The target is a DUF559 domain-containing protein from Deinococcus, or possibly a single domain of it. The site brings together a helical stretch near the N-terminus, the loop that follows it and helical segments near the C-terminus, and it mixes hydrophobic side chains with many charged ones.

The target sequence is: MTPEEALLWRHLRGKKLGVSFRRQEPMGRYVADFVCYEQSLVIELDGSQHLNSEADRQRDADMAEHGFETLRFWNHEIRNNLSGVLERIQQTLEARGEL

The binder is a nanobody (VHH) of 122 residues, which starts as: QVQLVESGGGLVQPGGSLRLSCAASGFTMSNALMTWVRQAPGKGPEWIADINILGHTDRDDSTKGRFTISRDNAKNTLYLQMTSLKPEDTALYYCTALEFDDSPSRRLVQYRGPGTQVTVSS

Computed backbone of the complex, before any changes:
Amino acid sequence: MTPEEALLWRHLRGKKLGVSFRRQEPMGRYVADFVCYEQSLVIELDGSQHLNSEADRQRDADMAEHGFETLRFWNHEIRNNLSGVLERIQQTLEARGEL
Amino acid sequence: QVQLVESGGGLVQPGGSLRLSCAASGFTMSNALMTWVRQAPGKGPEWIADINILGHTDRDDSTKGRFTISRDNAKNTLYLQMTSLKPEDTALYYCTALEFDDSPSRRLVQYRGPGTQVTVSS
């Protein structure tokens, strides 16, 4: 795991945001960095060298077909604005819980 | 210069209570994941509880209901409230901080205090 993934996991684990996450979770042919099954939310972290937007769209579309929303963050967002990342995740979980 | 200093340990009777403090200087505690860890003689370190930058907590099942982690951001201080203490809680208790530092590369770093001794004995 990258340092960014490791730190984000420490902030998510133990139901810290009120729901359970799993990390490095096999989901069909994909491996999700983090997933919350309770609210059908996938979280993906990308390094600065990540340039495969077409594969990302197909992956996200495949997840959406099964009811999963995907949030993507750059690793530099984790390093430089972790509070904003966590707030975005929390807001997304709350919005999905309203459904 | 980053520093973590624990206090509040000591000798206490079984069933007693203690409140440990971890005072931070040289960084803003609310920007770090803060953790309490204990280590008994001859044993490896044991994670007890942590609190994330949003203030949400997680704790080990073995001390659940007896130990509560909290943080006072205005005082830059982390706390561990311990109740119903048992002889097996005897250990050195220390805090850690995990964050990305202020360097241009934003390296993941961990700071650790020297600890405070808790001894539970009749």

Residues are numbered sequentially along each chain, without an antibody numbering scheme. All structures and effects here are computed rather than measured, and they reflect how favorably a modelled interface is rated.

In the starting model, the binder's CDR1 lies against target R10 and H11. CDR2 extends from the target's R13 to L17 loop across to its helical residues L82, S83 and L86, while CDR3 covers target P3, E4, L7, R79 and N80. Each design is made from, and compared with, the best one so far, called the baseline.

The first replacement is I53F in CDR2, where the isoleucine nestles among target H11, L82, S83 and L86. It is predicted to be severely damaging. No reliable binding pose emerges, so the new contacts are unknown, but a rigid aromatic ring is probably too bulky for this space. Two side chains can both be hydrophobic and still differ greatly in shape.

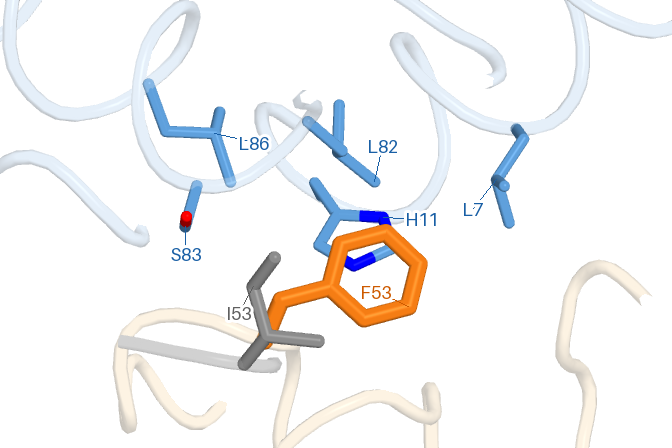
Binder I53F near target H11, L82, S83 and L86, with the old side chain in gray, the new one in orange and target residues in blue. Dashes in these pictures mark polar contacts in a single prediction; the text goes by what most predictions agree on, which may be fewer bonds.

In CDR3, L108Y replaces a leucine that rests against target P3 and L7. This design is expected to be a much weaker binder, and its position on the target is uncertain. Proline and leucine offer a nonpolar surface, which may accommodate neither the larger ring of tyrosine nor its hydroxyl.

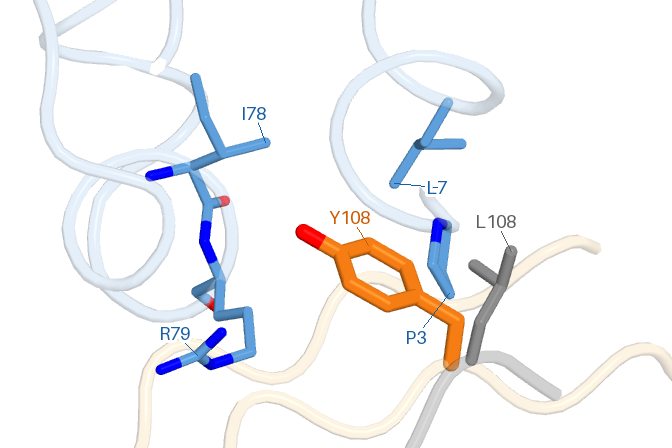
Binder L108Y beside target P3, L7, I78 and R79.

D58R reverses the charge of a CDR2 aspartate that forms a salt bridge with target R13 and touches G14 and K16. The replacement is predicted to impair binding greatly. The complex cannot be modelled with confidence, but a likely cause is that the salt bridge is lost and a positive charge now faces an already positive loop.

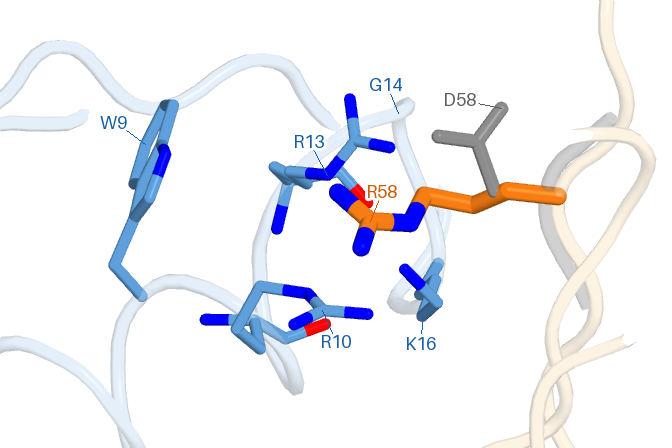
Binder D58R with target R10, R13, G14 and K16.

F100T puts a small polar residue in place of the CDR3 phenylalanine that spans target P3, E4, L7 and R79. A much weaker binder is expected, with no dependable pose. Threonine is presumably too short to cover a surface that draws on both ends of the target's sequence.

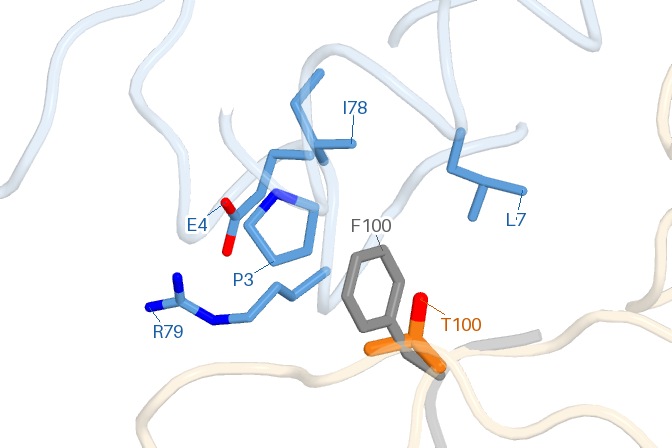
Binder F100T among target P3, E4, L7, I78 and R79.

I53Q returns to the binder isoleucine that contacts target H11, L82, S83 and L86, this time with a flexible amide. It is predicted to be highly damaging, and the binding arrangement is left unresolved. Burying an amide against leucines would cost it hydrogen bonds to water with little in return, which suggests that polarity matters here as well as shape.

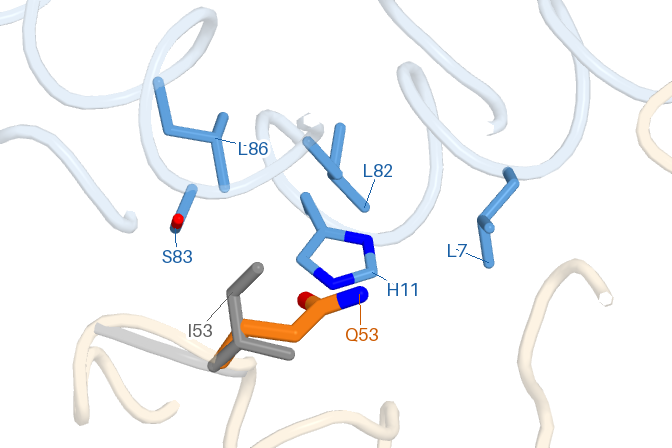
Binder I53Q near target H11, L82, S83 and L86.

R106Q alters a CDR3 arginine that lies against target R79 and hydrogen bonds to that residue's backbone and to N80. The replacement is predicted to improve binding greatly. Glutamine still touches R79 and hydrogen bonds to both R79 and N80. The benefit plausibly comes from keeping these polar contacts without holding a positive charge beside the target's arginine. R106Q is carried forward in the new baseline.

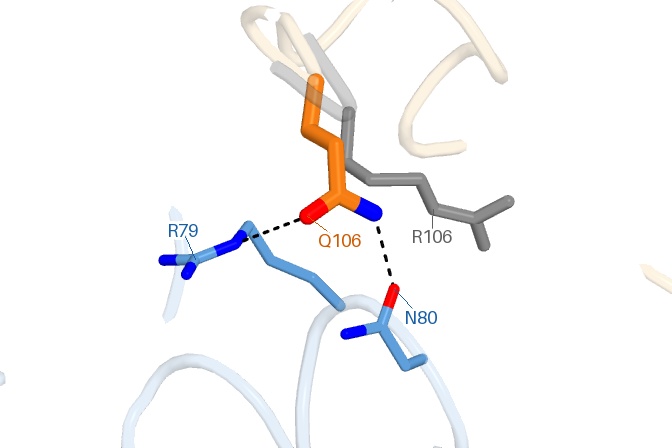
Binder R106Q beside target R79 and N80.

F100Y adds a hydroxyl to the binder ring that sits against target P3, E4, L7 and R79. It is predicted to be severely damaging, and no trustworthy pose results. The hydroxyl may lack room or a hydrogen bond partner. Taken with the threonine design, this suggests that the site prefers a large ring with a nonpolar tip.

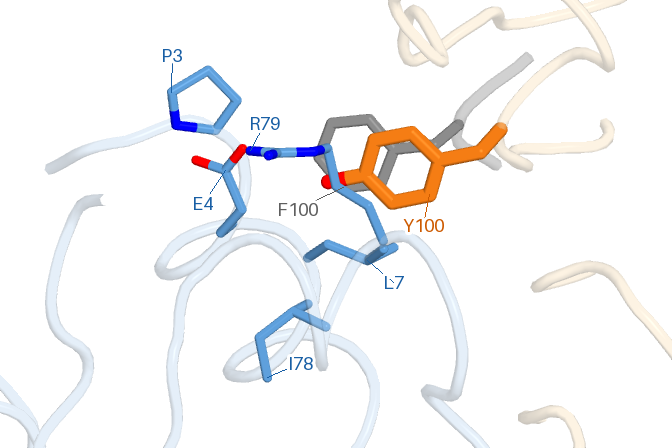
Binder F100Y among target P3, E4, L7, I78 and R79.

M29F exchanges a CDR1 methionine that has no consistent contact with the target. The design is expected to be a stronger binder. Phenylalanine makes no consistent contact either, and a baseline hydrogen bond between binder H56 and target Q90 disappears, so the contacts do not explain the gain. Better support for the CDR1 loop is one possibility. M29F joins R106Q in the baseline.

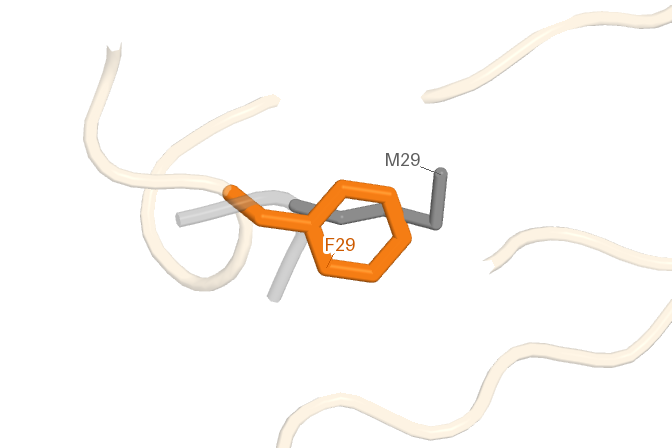
Binder M29F, with no target residue close enough to be drawn.

L98W enlarges a CDR3 leucine that meets target L7 and R10. This is predicted to impair binding substantially. Tryptophan still touches R10 but no longer L7, and R10 loses both its hydrogen bond with binder T35 and its salt bridge with binder D50. The bulky indole seems to disturb the network around this arginine, showing how a replacement can cost contacts made by other residues.

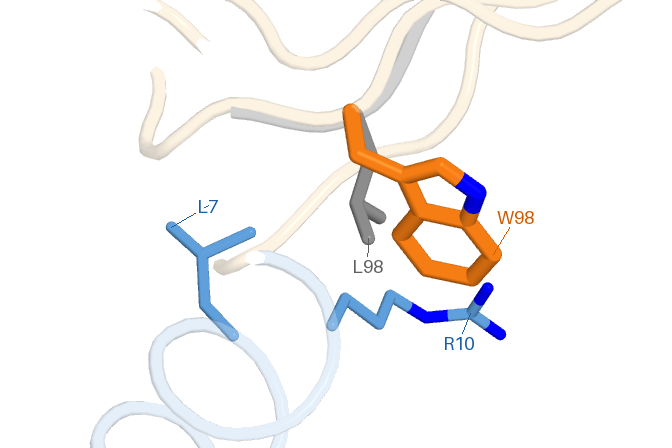
Binder L98W next to target L7 and R10.

Q106G removes the binder glutamine side chain at target R79 and N80, its hydrogen bond partners. The result is expected to be a far weaker binder. Glycine only grazes R79, and the hydrogen bonds are gone. Being neutral is apparently not enough at this position, since the residue also has to reach its partners.

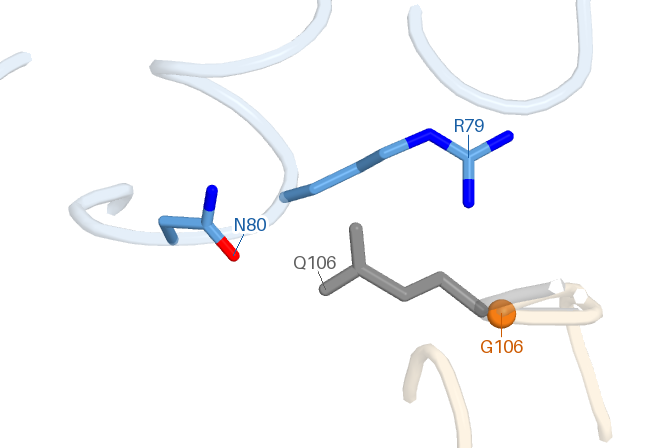
Binder Q106G beside target R79 and N80.

E99G removes a CDR3 glutamate side chain that makes no lasting contact with the target. It is predicted to be tolerated, with essentially no change in binding. Glycine just brushes target L7, and the glutamate probably contributes little despite lying between two interface residues. The baseline keeps E99.

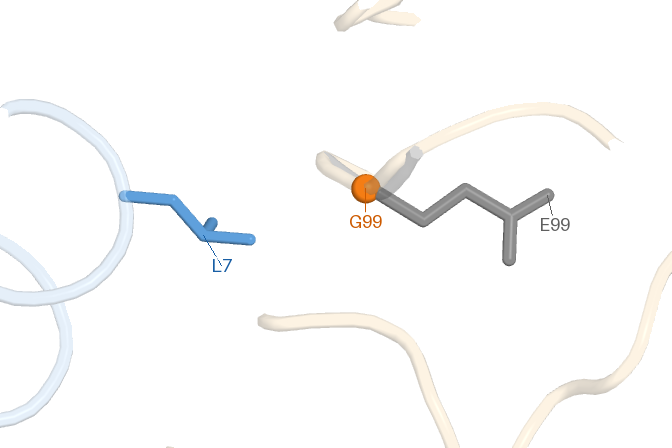
Binder E99G near target L7.

In CDR2, D50S replaces an aspartate that forms salt bridges with target R10 and K16. The replacement is predicted to be very damaging, and the nanobody can no longer be placed reliably. Serine can hydrogen bond, but it is shorter and uncharged, so it is unlikely to hold these basic side chains as a carboxylate does.

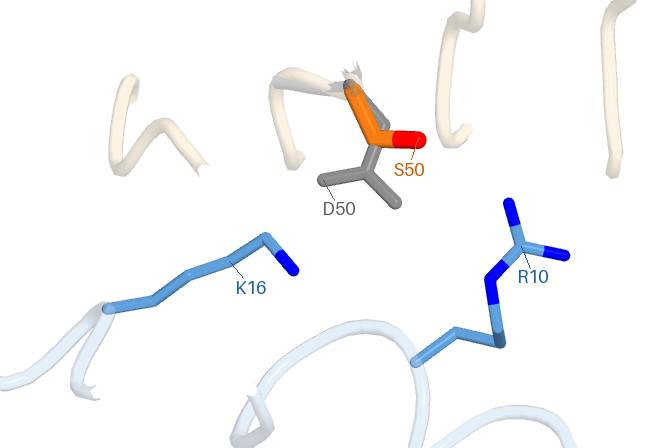
Binder D50S with target R10 and K16.

Nearby, N52H changes a binder asparagine that hydrogen bonds to the backbone of target H11 and lies against H11 and K16. A far weaker binder is expected, with no well-defined pose. A backbone partner has little freedom to adjust, so the larger imidazole may be unable to reproduce the amide's hydrogen bond geometry.

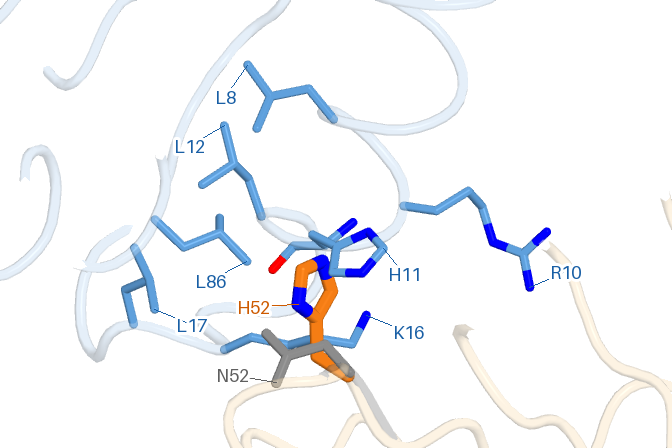
Binder N52H with target R10, H11, K16 and L17.

L33R introduces a long, charged side chain in CDR1, where leucine leans on target R10 and H11. It is predicted to impair binding severely. Although the model gives no reliable contacts, arginine would plausibly repel target R10 while giving up the leucine's compact nonpolar fit.

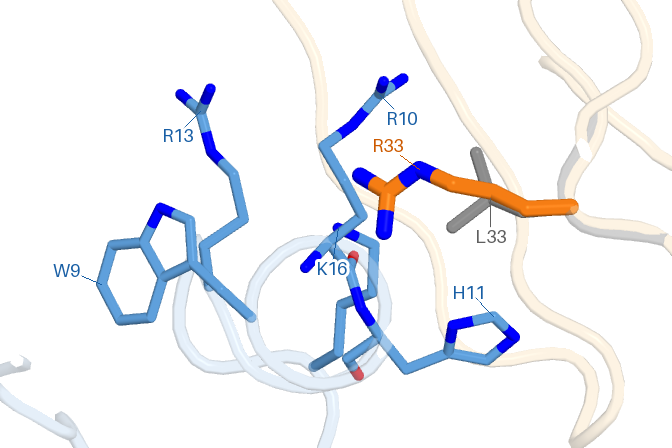
Binder L33R near target R10, H11, R13 and K16.

H56G takes away a CDR2 histidine ring that touches target K16 and L17. The replacement is predicted to be advantageous. Glycine keeps only a glancing contact with K16, so contacts alone do not account for the result. It may relieve crowding, or let the loop adopt backbone angles that other residues disfavor. H56G enters the baseline alongside M29F and R106Q.

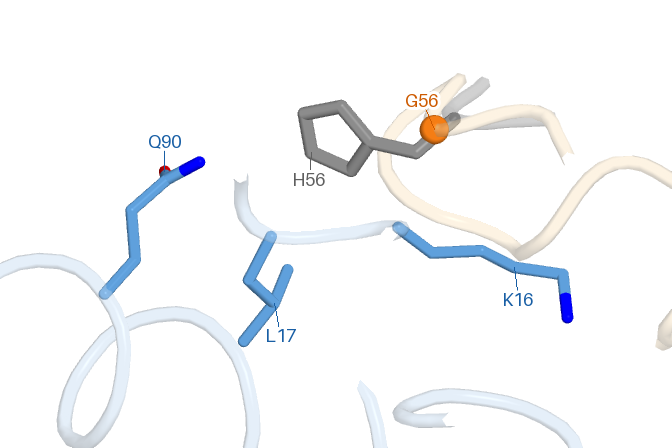
Binder H56G with target K16, L17 and Q90.

D58T puts a neutral residue in place of the binder aspartate that pairs with target R13 and contacts G14 and K16. This design is expected to be a much weaker binder, and its pose is uncertain. Since neutralizing the charge and reversing it both fare badly, the salt bridge itself probably matters, beyond any repulsion from a positive replacement.

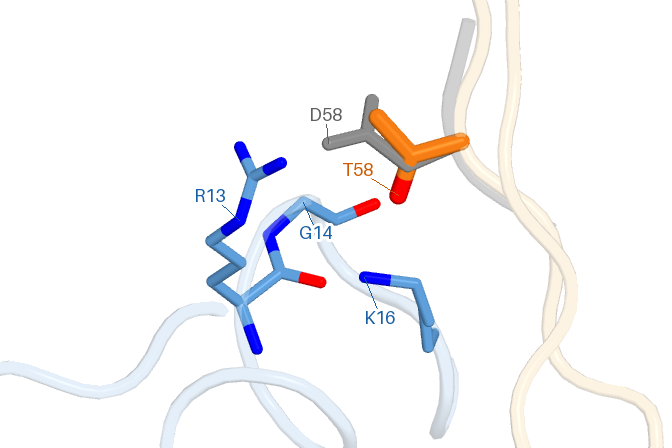
Binder D58T beside target R13, G14 and K16.

I53L swaps the binder isoleucine at target H11, L82, S83 and L86 for its isomer. Binding is predicted to stay about the same. Leucine keeps those contacts and adds a backbone hydrogen bond to H11, while binder L54 gains a contact with target Q90. Unlike phenylalanine and glutamine, it preserves both size and aliphatic character, which likely explains why it fits. The added contacts bring no evident benefit, and the baseline retains I53.

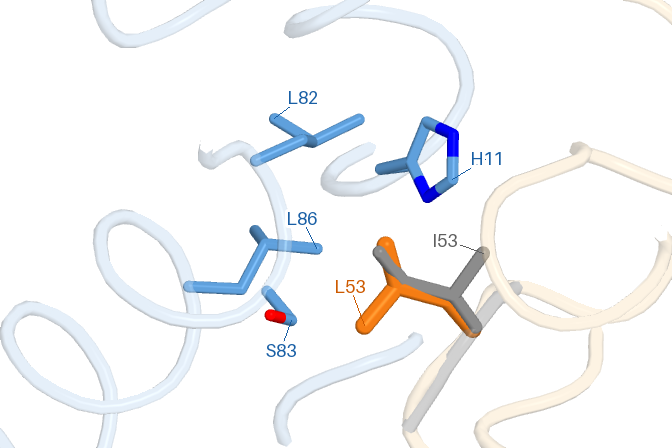
Binder I53L among target H11, L82, S83 and L86.

L54N substitutes a polar residue of similar size for the CDR2 leucine that rests on target L86. It is predicted to be highly damaging, and no convincing pose is found. The contact between the leucines probably extends the hydrophobic patch around binder I53, a role for which an amide is poorly suited.

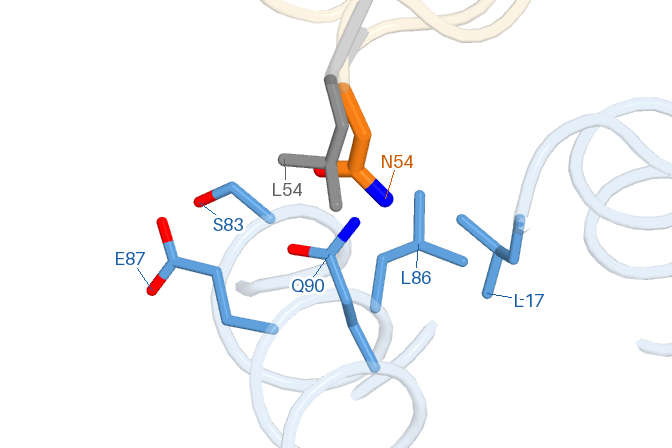
Binder L54N near target L17, S83, L86, E87 and Q90.

The best design in the series carries M29F, H56G and R106Q. It is expected to be a much stronger binder than the starting design, and its interface is modelled with confidence.

Its sequence is: QVQLVESGGGLVQPGGSLRLSCAASGFTFSNALMTWVRQAPGKGPEWIADINILGGTDRDDSTKGRFTISRDNAKNTLYLQMTSLKPEDTALYYCTALEFDDSPSQRLVQYRGPGTQVTVSS

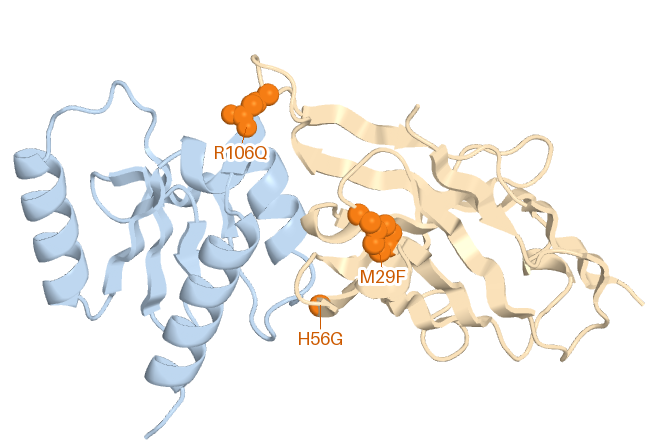
The whole final complex, with the target in pale blue, the binder in pale orange and the side chains that differ from the start as orange spheres.

For this target, the predictions favor a binder that complements its positive charge. Aspartates at binder positions 50 and 58 pair with target R10, R13 and K16, while binder T35 hydrogen bonds to R10 and binder N52 to the backbone of H11. At position 106, the preferred side chain is glutamine, neutral yet long enough to hydrogen bond with target R79 and N80.

Around these polar contacts, the predictions favor closely fitted nonpolar side chains: leucine at binder positions 33, 54, 98 and 108, isoleucine or leucine at 53, and phenylalanine at 100. Phenylalanine at 29 and glycine at 56 also help, perhaps indirectly. The changes they disfavor are positive charge facing the target's basic residues, loss of either aspartate, polar groups on the hydrophobic contacts, bulkier rings at 52, 53, 98 or 108, and side chains too short to reach the target from 100 or 106.